Side-chain changes in a minibinder against a threonyl-tRNA synthetase editing domain

The starting design was a 93-residue minibinder that laid its first strand and first helix against a threonyl-tRNA synthetase editing domain-containing protein. All structures and binding outcomes described here were computed, and none was measured.

Target sequence: MRALILHANKFVTKVVRNSNKPFGIEPETVNEPVQEMNECIVAFFTVEKSDSENELEKLYSEIAKASKETGTKNLMISPFVHLSNNIAEPKKAKEFYEKMMKKFKDSEYVVDSSPFGYHKSLLLDVKGHPTSFRYREFNSGSK

Starting design: QDFDFDSLSDDAIVIRFRKSEFDPDSYARVFRDIFAMLAAASGDSEPKAENASLLLPSEEDDEPREYVVRTPNFVAIVKVEGDVITVYLRFKR

In the binder's first strand, Val14 and Arg16 made backbone hydrogen bonds along target Leu122, Leu124 and Val126. Its first helix rested on target Leu4, Leu83, Phe133 and Tyr135, while binder Ile13 and Phe91 met at target Phe80. Each step was made on, and compared with, the best design so far, called the current lead.

Step 1. Changing isoleucine 77 to aspartate left predicted affinity about the same. Neither side chain, on the binder's third strand, kept a steady contact with the target, which probably explains why a charge was tolerated.

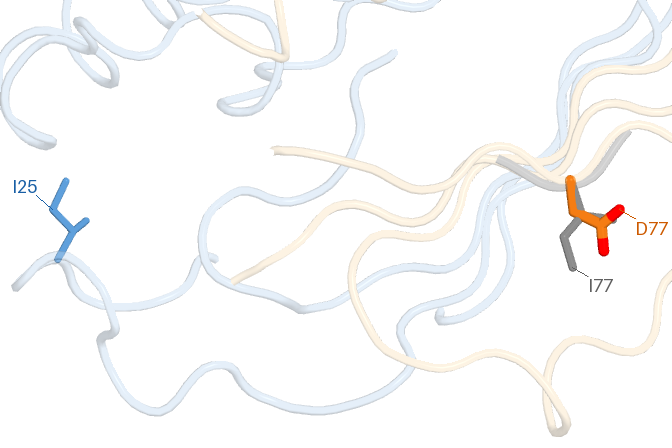
Isoleucine 77 (gray) to aspartate (orange), with target Ile25 (blue). The close-ups each come from a single predicted structure, whose polar contacts are dashed; the text goes by what most predictions agree on, which may be fewer bonds.

Step 2. With glutamate 21 changed to glutamine, predicted affinity fell. This loop residue had only grazed target Asn9 and Val126 through His129, yet the variant could not be placed reliably. The negative charge may have mattered, but such faint contacts do not explain the loss.

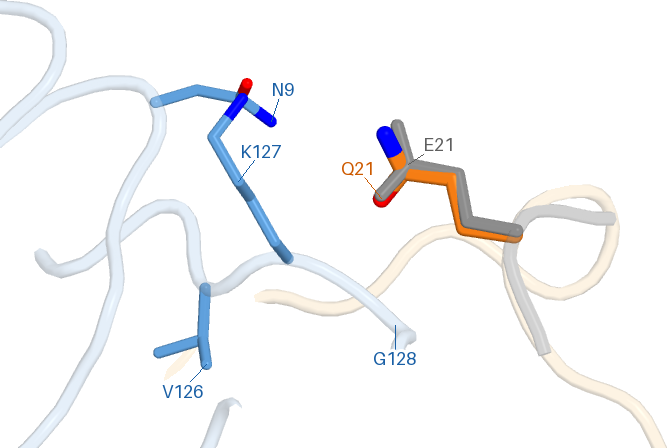
Glutamate 21 to glutamine, with target Asn9, Val126, Lys127 and Gly128.

Step 3. Aspartate 6 to phenylalanine gave a design expected to be a weaker binder. The loop aspartate had no lasting target contact, and with the aromatic ring the binder's position became uncertain. The contacts offered no explanation.

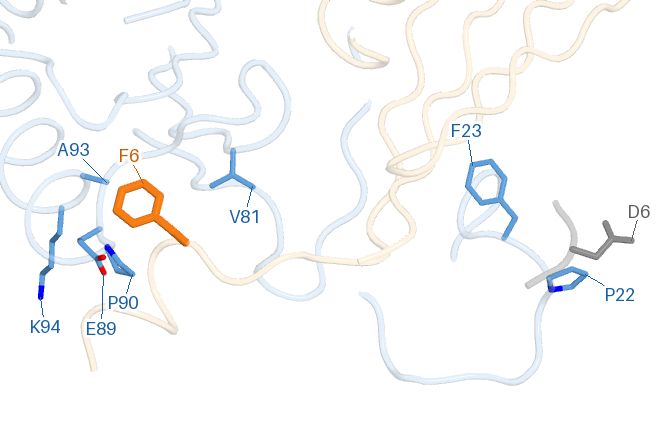
Aspartate 6 to phenylalanine, overlaid on the earlier pose, with target Phe23, Val81, Pro90 and Ala93.

Step 4. Isoleucine 34 to methionine made little difference to predicted affinity. Both hydrophobic side chains reached from the first helix to target Phe133, which apparently accepted either shape. Binder Met37 also gained contact with that ring, without evident benefit.

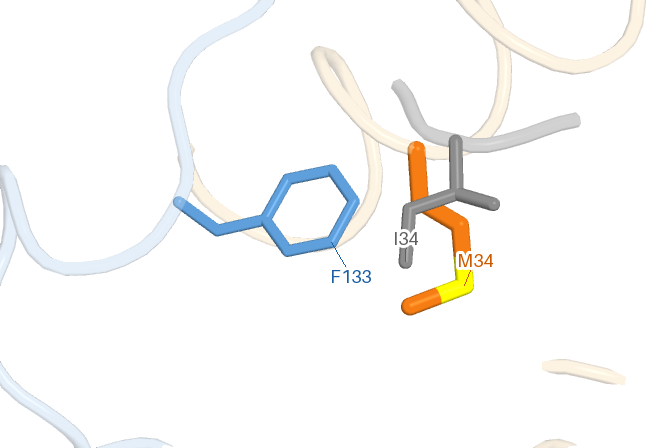
Isoleucine 34 to methionine, with target Phe133.

Step 5. Isoleucine 13 to tyrosine was combined with phenylalanine 91 to glutamine, and predicted affinity fell sharply. Binder Ile13 had nestled against target Phe80, Phe116 and Leu122, and Phe91, on the binder's fourth strand, against target Phe80 and His82. No dependable complex emerged for the variant. Both changes brought polar groups to a largely hydrophobic patch, and either could have been responsible.

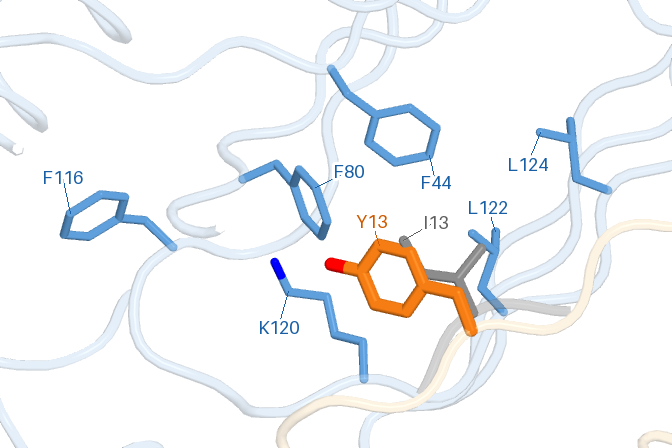
Isoleucine 13 to tyrosine, with target Phe44, Phe80, Phe116 and Leu122.

Step 6. After arginine 16 to tyrosine and alanine 41 to proline, predicted affinity was lower. Besides pairing backbones, binder Arg16 had formed a salt bridge with target Asp125, and binder Ala41 had touched target Leu83. The variant's placement was unresolved. Tyrosine cannot form that bridge and proline tends to distort a helix, but their effects were not separated.

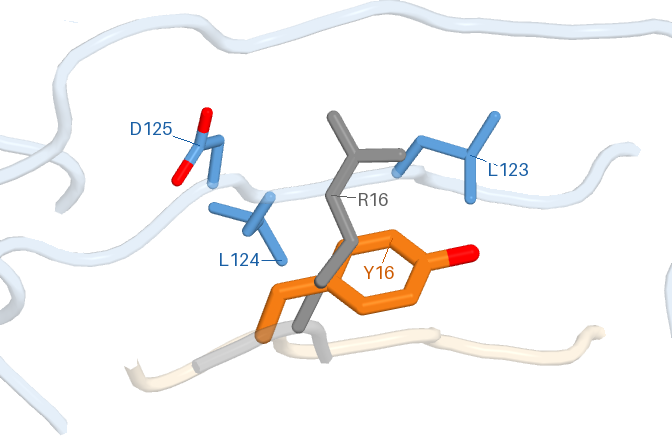
Arginine 16 to tyrosine, with target Leu123, Leu124 and Asp125.

Step 7. A variant carrying phenylalanine 17 to tyrosine and arginine 29 to phenylalanine was expected to be a weaker binder. Phe17, in the binder's first strand, had lain against target Val126, while Arg29 in its helix had brushed target Pro130. The new complex was too uncertain to interpret. A hydroxyl in hydrophobic surroundings may have been costly, as may the bulky ring on the helix.

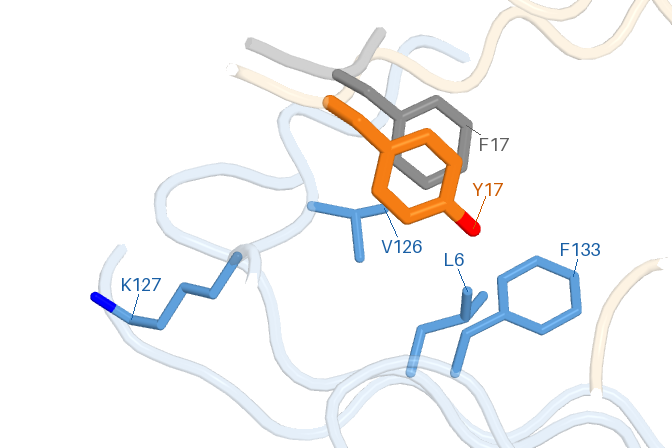
Phenylalanine 17 to tyrosine, with target Leu6, Val126, Lys127 and Phe133.

Step 8. Aspartate 11 to tyrosine left predicted affinity roughly level. The loop aspartate had no regular partner on the target, and although the binder shifted, tyrosine only skimmed target Tyr118 and Lys120. The ring probably buried too little surface to help.

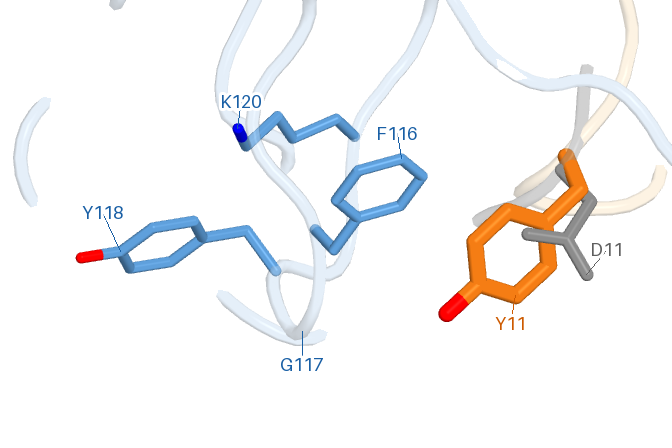
Aspartate 11 to tyrosine, with target Phe116, Gly117, Tyr118 and Lys120.

Step 9. On changing methionine 37 to valine, predicted affinity held steady. From the first helix, methionine had reached target Leu4, Leu83 and Tyr135, whereas the shorter valine kept only Tyr135. The binder moved, and its Ile15 lost contact with target Val126. Why these losses cost so little was unclear.

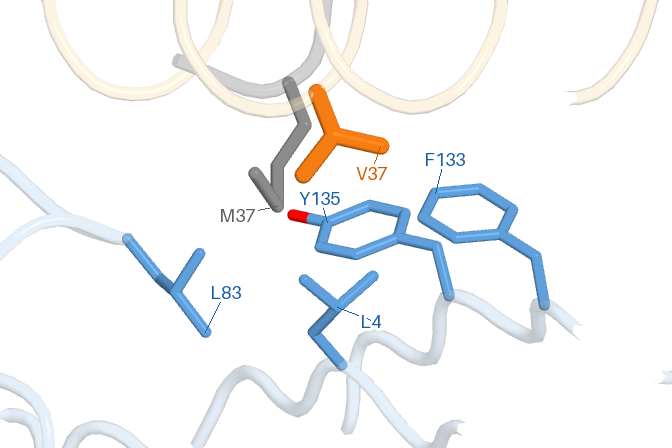
Methionine 37 to valine, with target Leu4, Leu83, Phe133 and Tyr135.

Step 10. Valine 14 to phenylalanine, together with phenylalanine 17 to glutamine, made predicted affinity much lower. Binder Val14 had paired with the backbone of target Leu122 and Leu124 and leaned on Leu123, while binder Phe17 had covered target Val126. The variant found no convincing position. Crowding at the paired strands, loss of hydrophobic cover, or both could account for this.

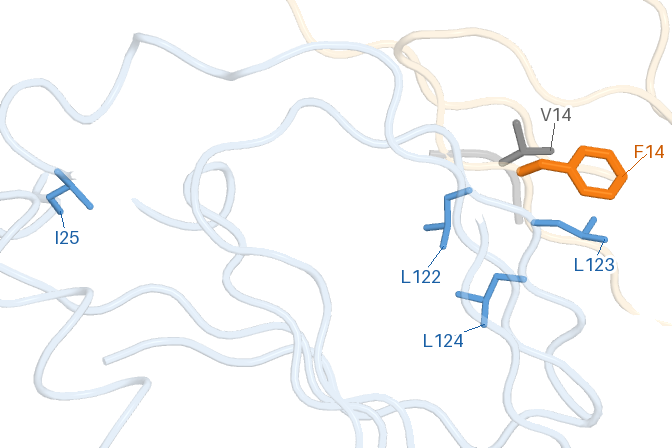
Valine 14 to phenylalanine, with target Ile25, Leu122, Leu123 and Leu124.

Step 11. Isoleucine 77 to lysine had no clear effect on predicted affinity. This third-strand position again stayed out of steady contact. Elsewhere, binder Asp33 gained a hydrogen bond to the backbone of target Tyr135 and a salt bridge with target Arg136, with no net advantage.

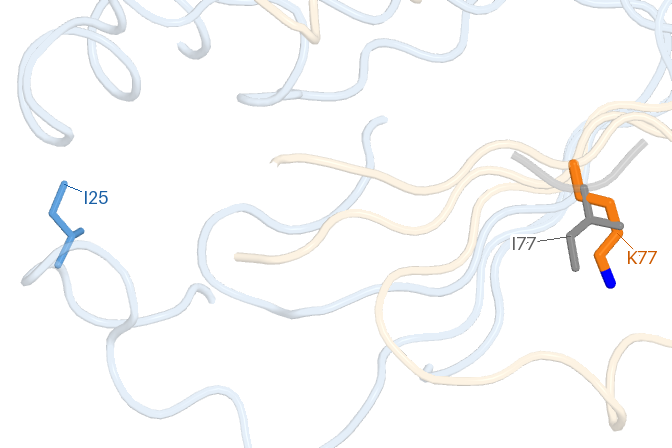
Isoleucine 77 to lysine, with target Ile25.

Step 12. With arginine 16 changed to isoleucine, predicted affinity was essentially unchanged. The backbone bonds to target Leu124 and Val126 survived, and packing against target Leu123 replaced the salt bridge. As the binder shifted, its Ile15 moved from target Val126 to Leu124, and its Glu21 bonded to target Asn9. The bridge thus seemed dispensable when a strand-favoring residue preserved the pairing. The starting design remained the current lead.

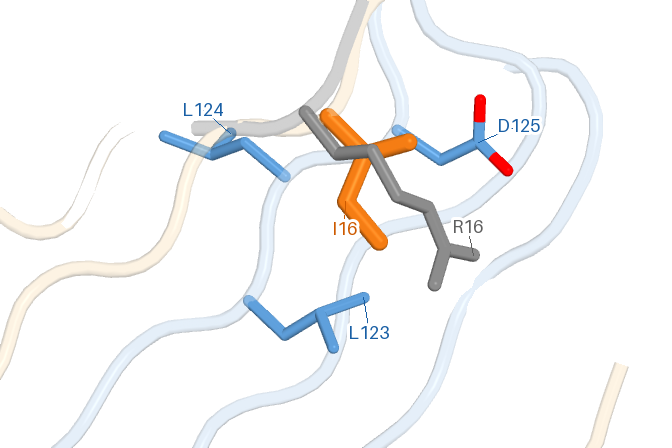
Arginine 16 to isoleucine, with target Leu123, Leu124 and Asp125.

Step 13. Alanine 41 was changed to methionine, and predicted affinity rose, making this design the current lead. Both helix residues touched target Leu83, but the longer, flexible methionine probably covered it more fully. Binder Asp33 also engaged target Tyr135 and Arg136, and binder Met37 reached target Phe133, although those contacts had appeared without benefit in steps 11 and 4, respectively.

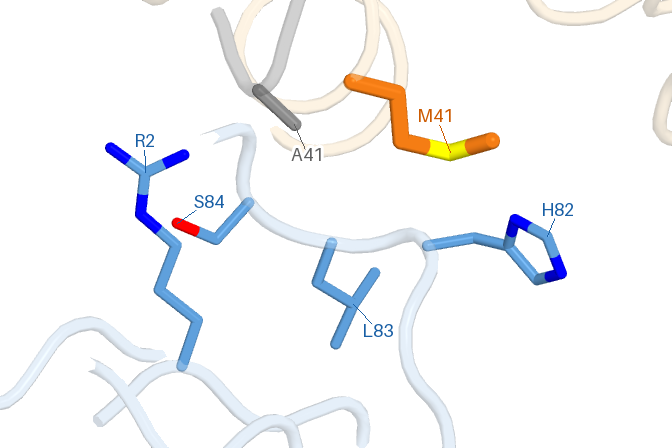
Alanine 41 to methionine, with target Arg2, His82, Leu83 and Ser84.

Step 14. Serine 26 to aspartate gave about the same predicted affinity as the current lead and was not kept. Either residue, in the first helix, sat against target Pro130, so the local interaction seemed little altered. Binder Asp33 and Ala36 added packing against target Tyr135.

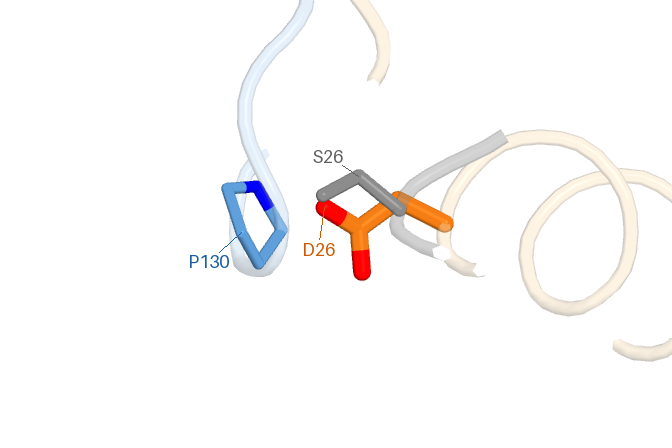
Serine 26 to aspartate, with target Pro130.

Step 15. Valine 14 to glycine and arginine 29 to isoleucine produced a design expected to be a stronger binder, and both were carried forward. Glycine gave up the contact with target Leu123 but kept the backbone bonds to Leu122 and Leu124. Isoleucine settled against target Pro130, which arginine had scarcely reached. A nonpolar side chain suits the proline ring, and glycine may have eased strand pairing, but neither change was tested alone.

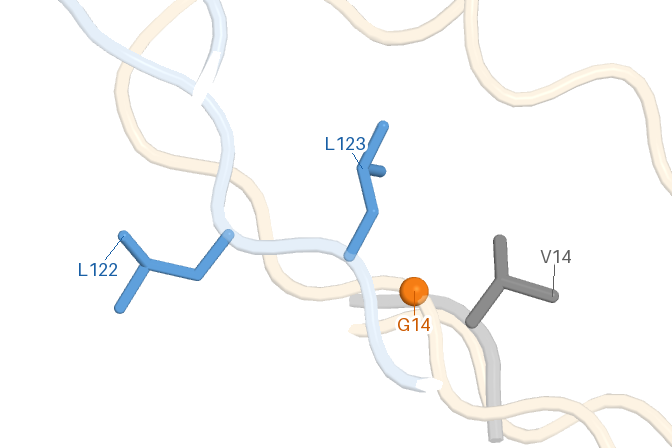
Valine 14 to glycine, with target Leu122 and Leu123.

Step 16. Following aspartate 23 to glutamine, predicted affinity was higher, and the variant became the current lead. This loop residue kept its backbone bond to target Gly128 and its contact with His129, and now reached Pro130 too. The longer, neutral side chain plausibly fitted that target loop better. Elsewhere, binder Asp11 gained hydrogen bonds to the backbone of target His119 and Lys120, while binder Phe5, Glu21 and Ser26 lost contacts with target Leu123, Asn9 and His129, respectively.

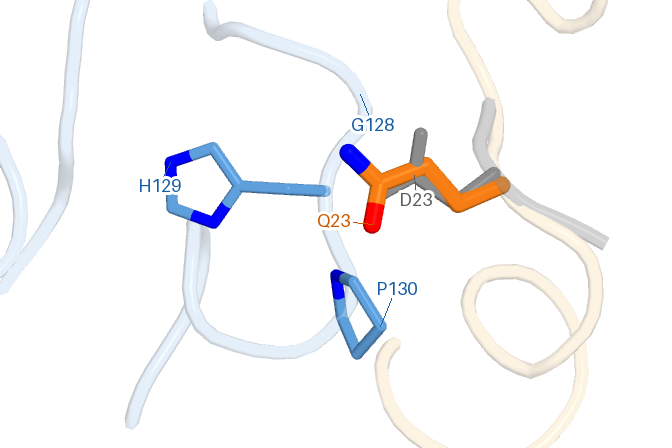
Aspartate 23 to glutamine, with target Gly128, His129 and Pro130.

Step 17. Serine 26 to aspartate was tried again on this lead, and predicted affinity fell, so serine stayed. Here serine was hydrogen bonded to the backbone of target Gly128, whereas aspartate rested on Pro130. Binder Gln23 lost its packing against target His129 and Pro130, although binder Glu21 gained contacts with target Gly128. A change that was neutral in step 14 probably now disturbed the arrangement around the glutamine.

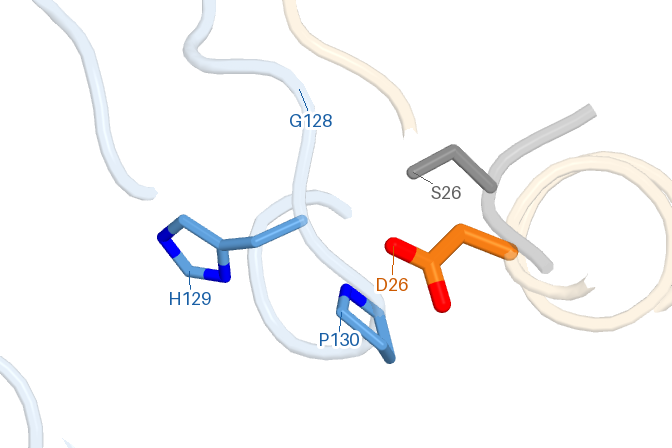
Serine 26 to aspartate, with target Gly128, His129 and Pro130.

The best design overall came from step 16, and its predicted affinity was much higher than that of the starting design. It carried valine 14 to glycine, aspartate 23 to glutamine, arginine 29 to isoleucine and alanine 41 to methionine, and its interface was modelled with confidence.

Final design: QDFDFDSLSDDAIGIRFRKSEFQPDSYAIVFRDIFAMLAAMSGDSEPKAENASLLLPSEEDDEPREYVVRTPNFVAIVKVEGDVITVYLRFKR

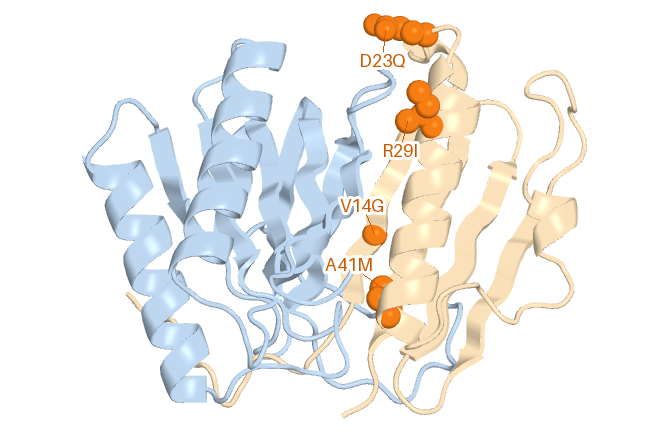
The final complex, with the target pale blue, the binder pale orange and side chains that differ from the start as orange spheres.

Against this target, the predictions favored a binder strand whose positions 12, 14 and 16 paired with the backbone of target Leu122, Leu124 and Val126. Glycine served at position 14, and arginine or isoleucine at 16. Hydrophobic side chains flanked the pairing, with binder Ile13 and Phe91 on target Phe80 and Phe116, and binder Ile15 and Phe17 on target Val126. Along the binder helix, the favored residues were methionine at 41 against target Leu83, nonpolar side chains at 34 and 37 facing target Phe133 and Tyr135, and aspartate at 33 beside target Arg136. The target loop from Gly128 to Pro130 was best met by binder Gln23, Ser26 and Ile29, combining hydrogen bonds with nonpolar packing.

The predictions disfavored phenylalanine at binder position 6, glutamine at 21 and, in the final setting, aspartate at 26. Paired changes also argued, less specifically, against more polar residues at 13, 17 and 91, aromatic rings at 14, 16 and 29, and proline at 41.